Minibinder variants against the ribonuclease P protein component

The target is the ribonuclease P protein component from Puniceicoccales.

Target sequence: MTKGGERFRPGQRLRKSAEFNRPRNLGFTADCAGFVCRILPPMDPEAPPVKRLGLIASRRVGNAVIRNRAKRLLREIFRKNQAALPEACDVIIVVRSSYARYDYHNLEARFLKACKRFAEQ

Starting binder sequence: SEEELEGVNFEEFPFIIEFYAEKNGKTVIAIIALSSDGDAQLVYASDSEDEAEEKADALLDAIENEYEISGEQIDAAYQEMMKYIEEQ

Backbone model:
């Protein structure tokens, strides 16, 4: 219990989210050339284990066809290779326009390398 | 779903992310709008990948600005997706 209950007035504590953003930014990050891969521990370790995937493909990546191809490739890579990840984790992938220079096998190899580096931490 | 789109100011939230999660054997796709200030807002959710892709493309076409996505924006989007998934 704080002495200053008034110190938590809405106007005084609206930016407390900035204080908590730093711990969430400390997840493992790997540069996979055609994409960036971030691997995070689960938010609730008491919850049943699950693996989740977030995909970001901005307009810089290309048109809708190019962006959707990237998302489909990376979804398949994630789904096929879940054994390389911890039982529970969240994976965020940010696609780069350079992804189009790599085929499925090369993107998969880069993803697996990131998973191995995460496991070695 | 049109009502959810009308509630988002894309000048303030110029970036979107698609999250794919499995809960209770069912795939859920969430589309989340991001602000440069690290705020996130759920825009759309579906269990159909085709509908989510079509919606995401329509949203990207309507957005006038693109900015580089920071790690903080990614974490905020992740939190919004997790809140939605946990509420289902």
């Amino acid at each position: 219990m704080t002495k200053g209950g008034e110190r938590f007035r809405p106007g005084q504590r609206l930016r407390k989210s900035a204080e908590f953003n730093r711990p969430r930014n400390l997840g493992f990050t790997a540069d996979c050339a055609g994409f960036v891969c971030r691997i995070l521990p689960p938010m609730d370790p008491e919850a049943p284990p699950v693996k989740r995937l977030g995909l970001i493909a901005s307009r810089r990546v290309g048109n809708a066809v190019i962006r959707n191809r990237a998302k489909r490739l990376l979804r398949e890579i994630f789904r096929k290779n879940q054994a390389a990840l911890p039982e529970a984790c969240d994976v965020i992938i940010v696609v780069r326009s350079s992804y189009a220079r790599y085929d499925y096998h090369n993107l998969e190899a880069r993803f697996l390398k990131a998973c191995k580096r995460f496991a070695e931490q | 779903s049109e009502e959810e789109l009308e509630g988002v100011n894309f000048e303030e939230f110029p970036f979107i992310i698609e999250f794919y999660a499995e809960k209770n054997g069912k795939t859920v796709i969430a589309i989340i709008a991001l602000s440069s200030d690290g705020d996130a807002q759920l825009v759309y959710a579906s269990d159909s990948e085709d509908e989510a892709e079509e919606k995401a493309d329509a949203l990207l076409d309507a957005i006038e600005n693109e900015y580089e996505i920071s790690g903080e924006q990614i974490d905020a989007a992740y939190q919004e997706m997790m809140k939605y998934i946990e509420e289902q």

All structures and effects on binding come from a model's assessment of the interface, and none is measured.

The first variant is Glu49→Asp, in the binder's first helix, where the glutamate lies against target Arg75 and forms a salt bridge with it. Predicted affinity is lower, so the starting design remains the parent. The variant cannot be placed reliably on the target. Aspartate keeps the charge but is one methylene shorter, and may not reach the arginine.

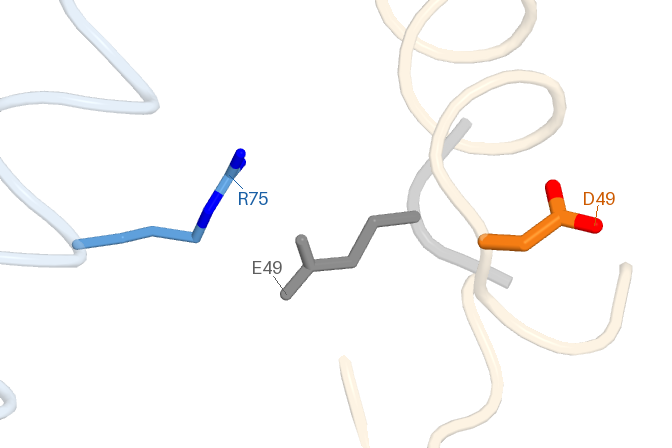
Glu49→Asp overlaid on the parent's pose near target Arg75, with the old side chain gray, the new one orange and the target residue blue. Each close-up shows one of several predicted models, with close polar atoms joined by dashes; the discussion ignores those that don't recur across predictions.

Ile17→Phe/Ile63→Gln changes a residue of the binder's first strand that rests on target Ile56, and a loop residue whose backbone hydrogen-bonds to target Arg59. The pair is computed to be unfavorable and is dropped. No dependable binding geometry emerges. The larger ring may fit poorly at position 17, but the effects of the substitutions cannot be separated.

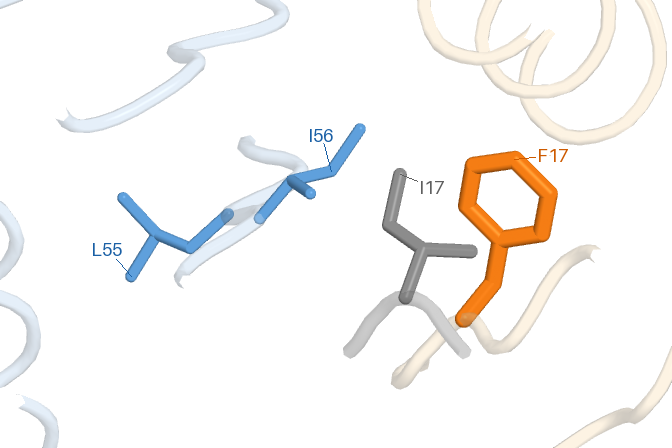
Ile17→Phe overlaid on the parent's pose, with target Leu55 and Ile56.

Gln79→Glu adds a charge to the binder's second helix, where the glutamine touches target Met43. Predicted affinity is essentially unchanged, and the parent stays. Glutamate keeps that contact, probably because it has much the same shape. The binder shifts, bringing its Tyr20 against target Leu53, its Glu49 into a salt bridge with target Arg79 and its Glu66 against target Arg60, with no net benefit.

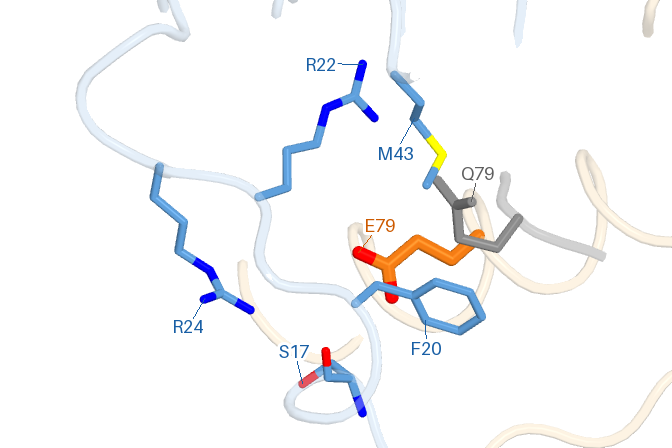
Gln79→Glu with target Phe20, Arg22, Arg24 and Met43.

Next is Tyr20→Asp/Asp57→Gln. Binder Tyr20 pairs its backbone with target Leu53 and leans on target Leu55 and Arg75. Binder Asp57 touches target Ala64, forms a salt bridge with target Arg67 and hydrogen-bonds to target Asn68. The modelled interface deteriorates, and the parent is retained. The variant's placement is uncertain, and losing either the aromatic surface or the charge at position 57 could be responsible.

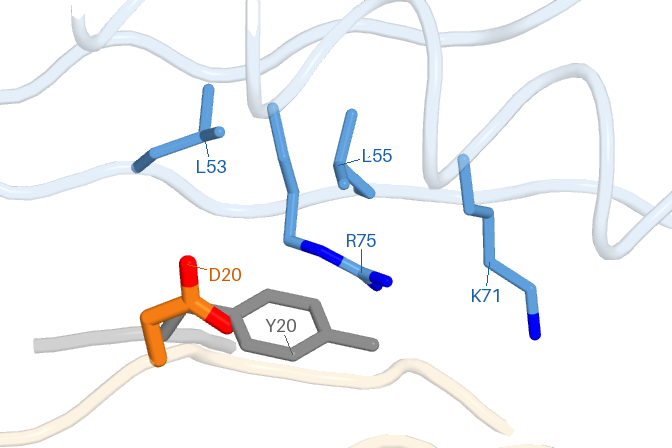
Tyr20→Asp overlaid on the parent's pose, with target Leu53, Leu55, Lys71 and Arg75.

Glu18→Ser/Glu53→Asp shortens two acidic residues. Binder Glu18 makes a backbone hydrogen bond with target Leu55 and a salt bridge with target Lys71, while binder Glu53 touches target Asn68 and pairs with target Arg72 and Arg75. This variant is predicted to bind more weakly and is set aside. It has no trustworthy pose. Poorer charge pairing with the target's basic helix is plausible, though this comparison cannot assign it to either substitution.

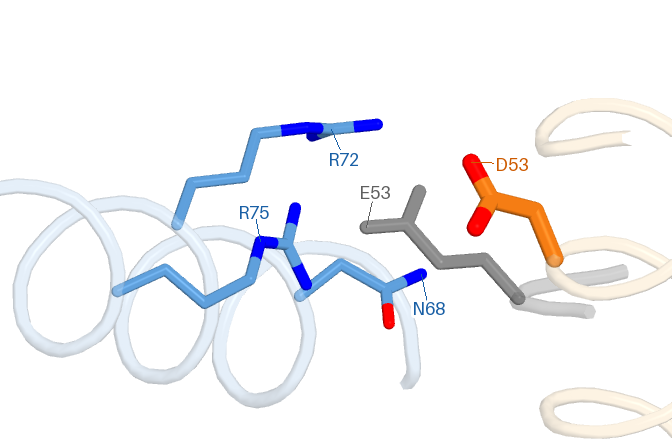
Glu53→Asp overlaid on the parent's pose, with target Asn68, Arg72 and Arg75.

Phe19→Gln replaces a ring on the binder's strand that covers target Gly54 and Ile92. The substitution is predicted to diminish binding and is not kept. The model finds no convincing placement. A polar amide is probably a poor cover for the flat, nonpolar patch formed by a glycine beside an isoleucine.

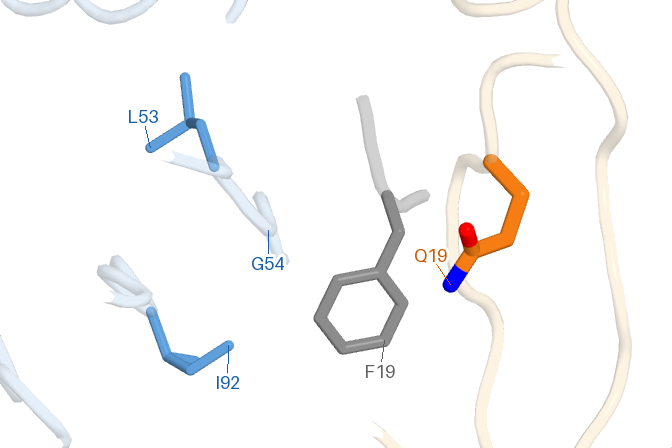
Phe19→Gln overlaid on the parent's pose, with target Leu53, Gly54 and Ile92.

Asp75→Thr alters a residue of the binder's second helix that only grazes target Arg38 and Leu40. It is computed to be neutral, so the parent stands. Threonine hydrogen-bonds to target Arg38, binder Tyr20 meets target Leu53, and binder Glu49 and Glu66 pair with target Arg79 and Arg60, respectively. These gains may merely offset the loss of a negative charge near a basic surface.

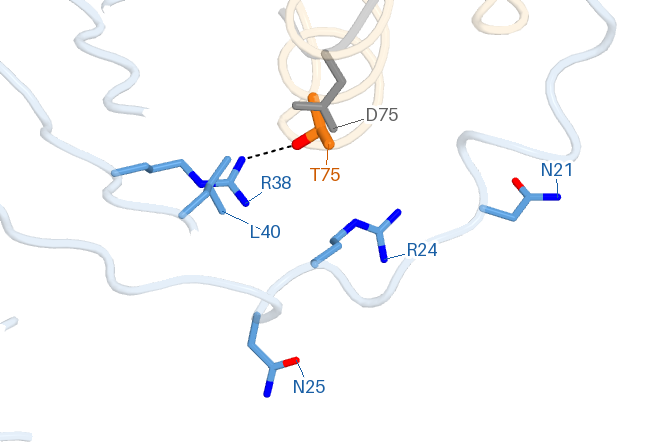
Asp75→Thr with target Arg24, Arg38 and Leu40.

Ile74→Val/Tyr78→Phe trims the same helix. Binder Ile74 contacts target Ile56 and Ile92, and binder Tyr78 lies against target Met43, Asp90 and Ile92, hydrogen-bonding to the aspartate. The modelled interface improves, and this variant becomes the parent. Both new side chains touch target Ile92, and the phenylalanine stays against target Asp90 without the hydrogen bond. In a shifted pose, binder Glu12 and Glu18 gain salt bridges to target Arg13 and Arg75, respectively, binder Ile17 reaches target Gly54, and binder Tyr20 leaves target Leu55. Smaller side chains may let the binder seat better, though neither substitution can be credited alone.

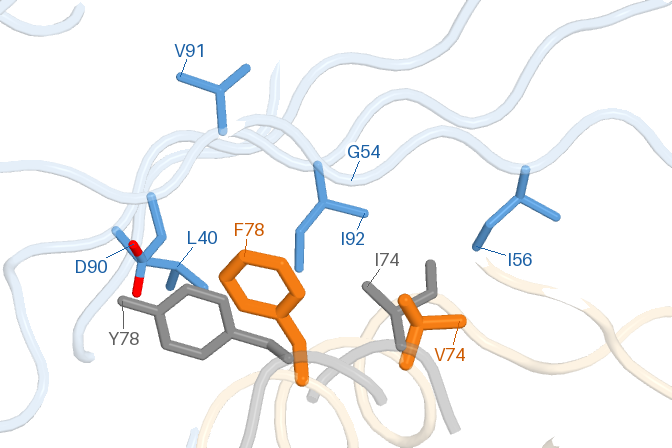
Ile74→Val/Tyr78→Phe with target Ile56, Asp90 and Ile92, the previous binder overlaid on the new pose.

Glu53→Asp now appears alone. In this parent, the glutamate touches target Asn68 and Arg72 and forms salt bridges with target Arg72 and Arg75. Predicted affinity is higher, and the substitution is carried forward. Aspartate holds on to target Asn68 and Arg75 but gives up Arg72. The backbone of binder Leu60 gains a hydrogen bond to target Arg59, while binder Gln79 leaves target Met43. The shorter acid may let the first helix settle more comfortably. This points to Glu18→Ser as the liability in the earlier pair, although the parent differs.

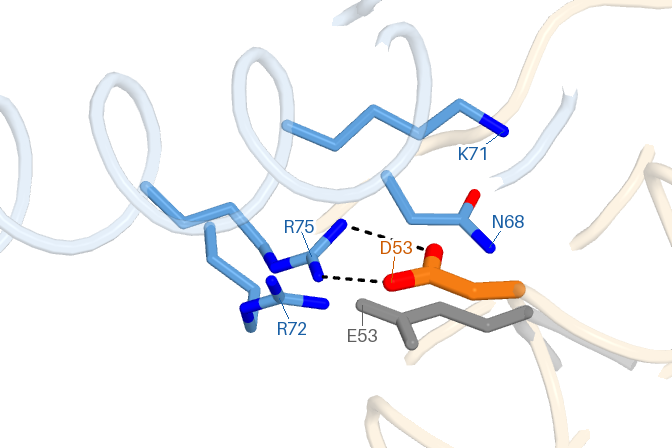
Glu53→Asp with target Asn68, Lys71, Arg72 and Arg75.

Ala56→Tyr enlarges a residue of the binder's first helix that scarcely reaches target Lys71. It is predicted to boost binding and joins the parent. The tyrosine hydrogen-bonds to the backbone of target Ala57. As the pose adjusts, binder Asp53, Ile69 and Ile85 come against target Lys71, Ile56 and Arg52, respectively. The ring probably spans a gap that alanine leaves open, delivering its hydroxyl to the target's main chain.

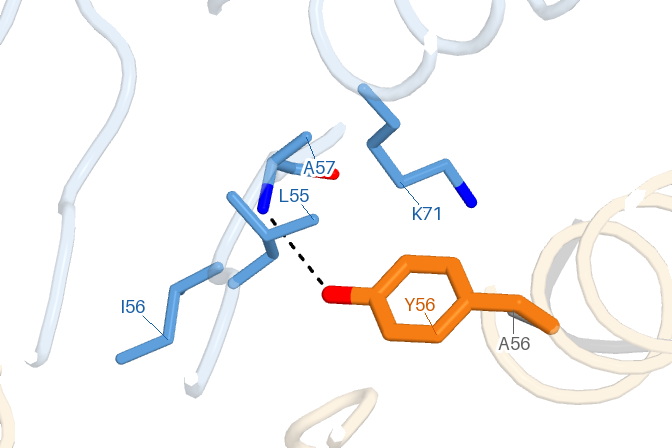
Ala56→Tyr with target Leu55, Ile56, Ala57 and Lys71.

Ala76→Trp enlarges an alanine in the binder's second helix, in marginal contact with target Phe20. The change is computed to be unfavorable, and alanine stays. Tryptophan finds no stable partner. The binder moves, gaining a salt bridge from its Asp61 to target Arg67 but losing the packing of its Ile69 and Ile85. Bulk here seems to disturb the fit without adding interface.

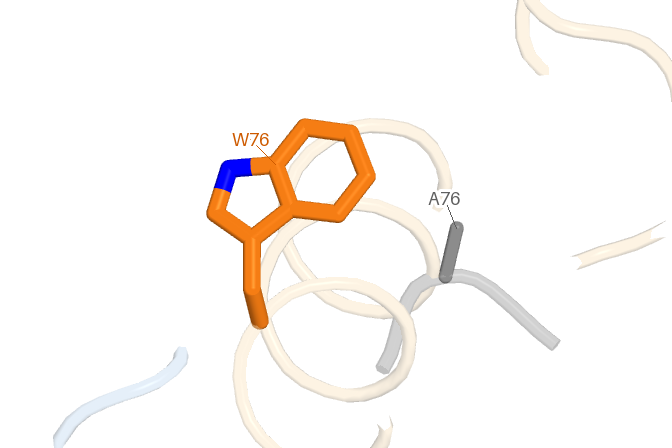
Ala76→Trp, with the previous binder overlaid on the new pose and no target residue near enough to show.

Met81→Phe lies farther along that helix, where methionine just brushes target Arg52. The variant is predicted to bind more tightly and becomes the parent. With a shift in pose, the phenylalanine rests against the arginine. A rigid aromatic face likely suits the long side chain and flat guanidinium group better than flexible methionine does.

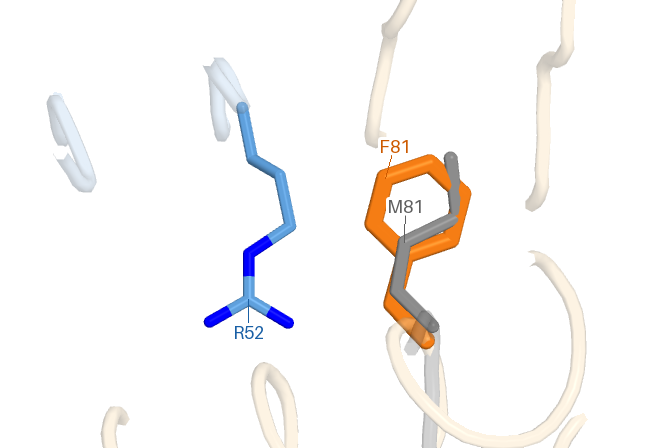
Met81→Phe with target Arg52.

In Tyr67→Asp/Gly71→Glu, the binder's loop tyrosine has no persistent target contact, and the glycine's backbone hydrogen-bonds to target Arg24. The pair is computed to be favorable, and both substitutions are kept. Binder Asp67 also lacks a steady partner, while binder Glu71 trades the hydrogen bond for a salt bridge with target Arg38. That bridge may help, as may the extra negative charge facing a basic target, but neither substitution is tested separately.

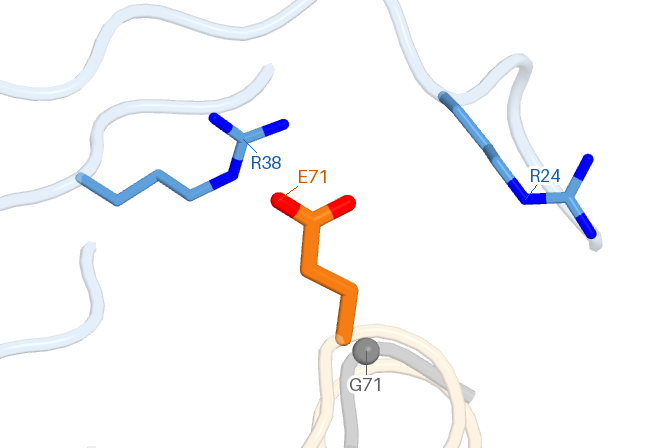
Gly71→Glu with target Arg24 and Arg38.

Asn65→Asp places an acid in the binder's loop, where asparagine lightly touches target Arg59. Predicted affinity is much lower, so the parent is unchanged. Aspartate makes no lasting contact, and a change in pose separates binder Ile17, Leu60 and Ile69 from target Ile92, Ser58 and Ile56, respectively. The local contact does not explain so large an effect, though asparagine may support the loop's shape.

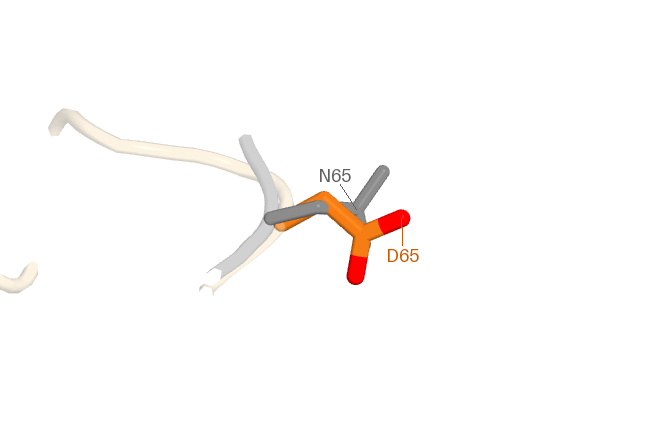
Asn65→Asp, with the previous binder overlaid on the new pose and no target residue within drawing range.

Asp75→Tyr/Met82→Trp changes binder residues that now form a salt bridge with target Arg22 and touch target Phe20, respectively. The modelled interface deteriorates, and neither is adopted. The tyrosine lies against target Leu40 and Met43, and the tryptophan against target Ala47, Pro48 and Arg52. The new packing apparently does not repay the interactions it replaces.

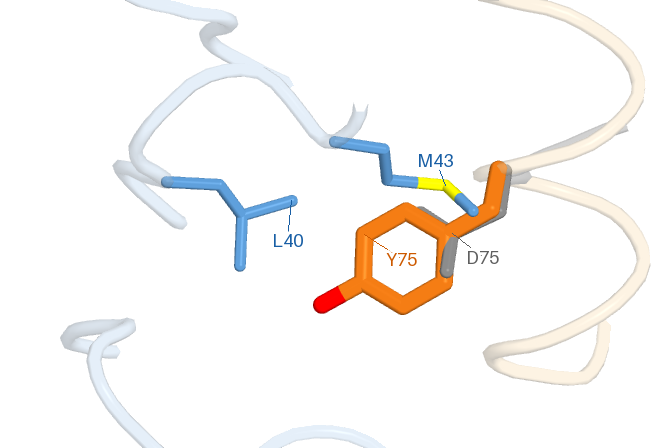
Asp75→Tyr with target Leu40 and Met43, the previous binder overlaid on the new pose.

Ile17→Phe/Glu18→Leu returns to the binder's strand. The isoleucine contacts target Gly54, Ile56 and Ile92, while the glutamate pairs its backbone with target Leu55 and its charge with target Lys71 and Arg75. The variant is predicted to bind far more weakly and is discarded. Phenylalanine touches only target Ile56, and leucine keeps only the backbone bond. Nearby contacts rearrange: target Lys71 pairs with binder Asp57 instead of Asp53, and hydrogen bonds to target Asn68 and Arg79 disappear. A nonpolar residue between positive charges is probably costly, though the ring may contribute too.

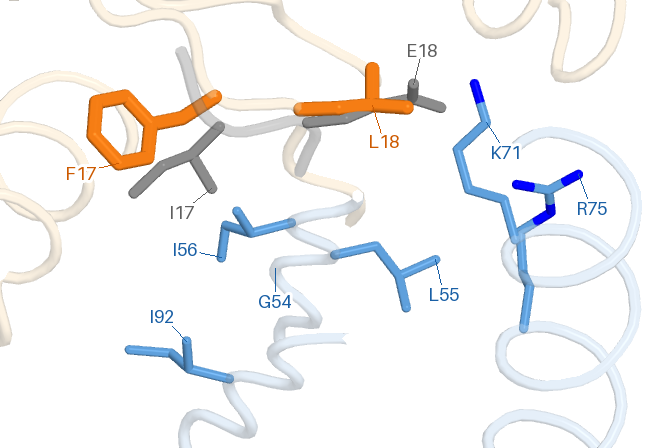
Ile17→Phe/Glu18→Leu with target Gly54, Leu55, Ile56, Lys71, Arg75 and Ile92.

Gln79→Ile replaces a binder residue that again touches target Met43 in this parent. Predicted affinity holds about level, and glutamine stays. Isoleucine contacts target Ser17 and Phe20 as well as Met43. Since glutamate is also neutral here, the position appears tolerant of quite different chemistry.

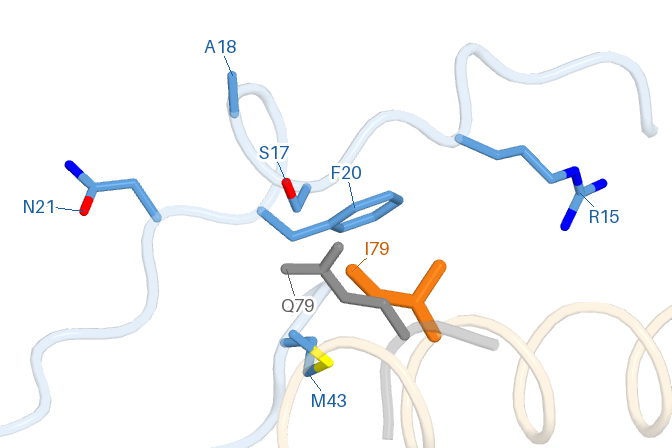
Gln79→Ile with target Ser17, Phe20 and Met43.

Glu18→Asp/Ile85→Leu changes the binder acid paired with target Lys71 and Arg75, along with an isoleucine resting on target Arg52. The modelled interface is about as good as before, and the parent is retained. Both replacements preserve those interactions, and the backbone bond to target Leu55 survives. Binder Tyr56 replaces Asp53 in packing against target Lys71, and binder Ile17 loses target Ile92. Set beside the serine and leucine variants, this suggests that charge matters more than length at position 18.

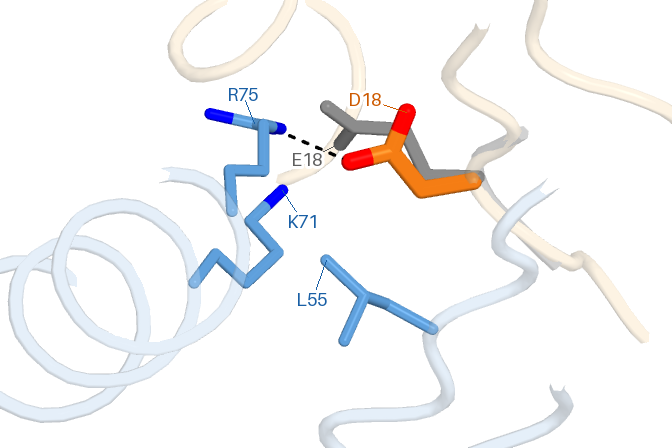
Glu18→Asp with target Leu55, Lys71 and Arg75.

Asp57→Val replaces the binder acid that touches target Ala64, pairs with target Arg67 and hydrogen-bonds to target Asn68. It is predicted to diminish binding sharply and is not kept. No reliable pose remains. Valine can make neither polar interaction and is a modest helix former, which probably explains the loss and is consistent with the earlier variant carrying glutamine here.

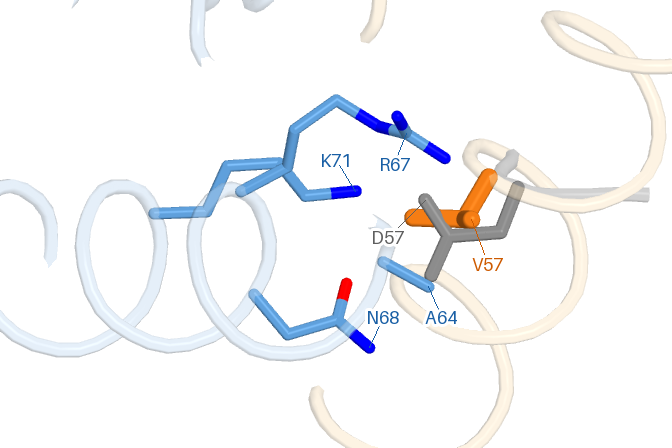
Asp57→Val overlaid on the parent's pose, with target Ala64, Arg67, Asn68 and Lys71.

The best design carries Glu53→Asp/Ala56→Tyr/Tyr67→Asp/Gly71→Glu/Ile74→Val/Tyr78→Phe/Met81→Phe. Its interface is modelled with confidence and is computed to be far more favorable than that of the start.

Final binder sequence: SEEELEGVNFEEFPFIIEFYAEKNGKTVIAIIALSSDGDAQLVYASDSEDEADEKYDALLDAIENEDEISEEQVDAAFQEFMKYIEEQ

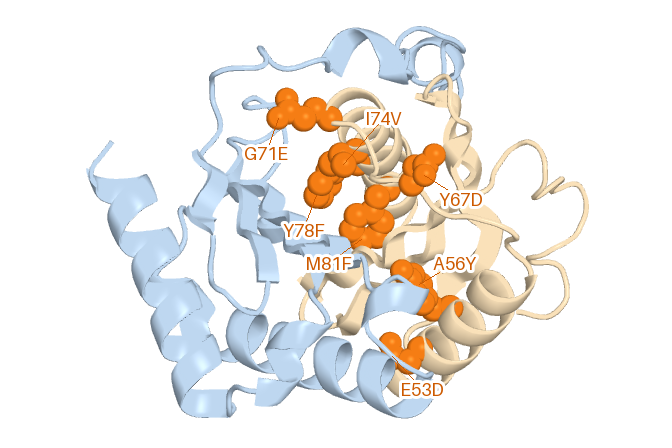
The final complex, with the target pale blue, the binder pale orange and the side chains that differ from the start as orange spheres.

The predictions favor a binder strand that pairs with the backbone of target Leu53 and Leu55 through binder positions 20 and 18. Along it, they favor nonpolar Ile17 and Phe19 over the patch around target Gly54, an acid at 18 facing target Lys71 and Arg75, and tyrosine at 20. On the binder's first helix, acids meet the target's basic helix, with glutamate preferred at 49 and aspartate at 53 and 57, while binder Tyr56 reaches the target backbone. The binder's main chain at positions 60, 63 and 64 holds target Arg59.

On the binder's second helix, the predictions favor the smaller Val74 and Phe78 together near target Ile92 and Asp90, an aromatic ring at 81 against target Arg52 and, less certainly, acids at 71 and 75 facing target Arg38 and Arg22. Binder position 79 is permissive. They disfavor removing the charge at binder positions 18 or 57, making 19 polar, turning Asn65 into aspartate, and adding bulky rings at 76 or at 75 and 82 together. Phenylalanine at 17 is also suspect, though it appears only in pairs.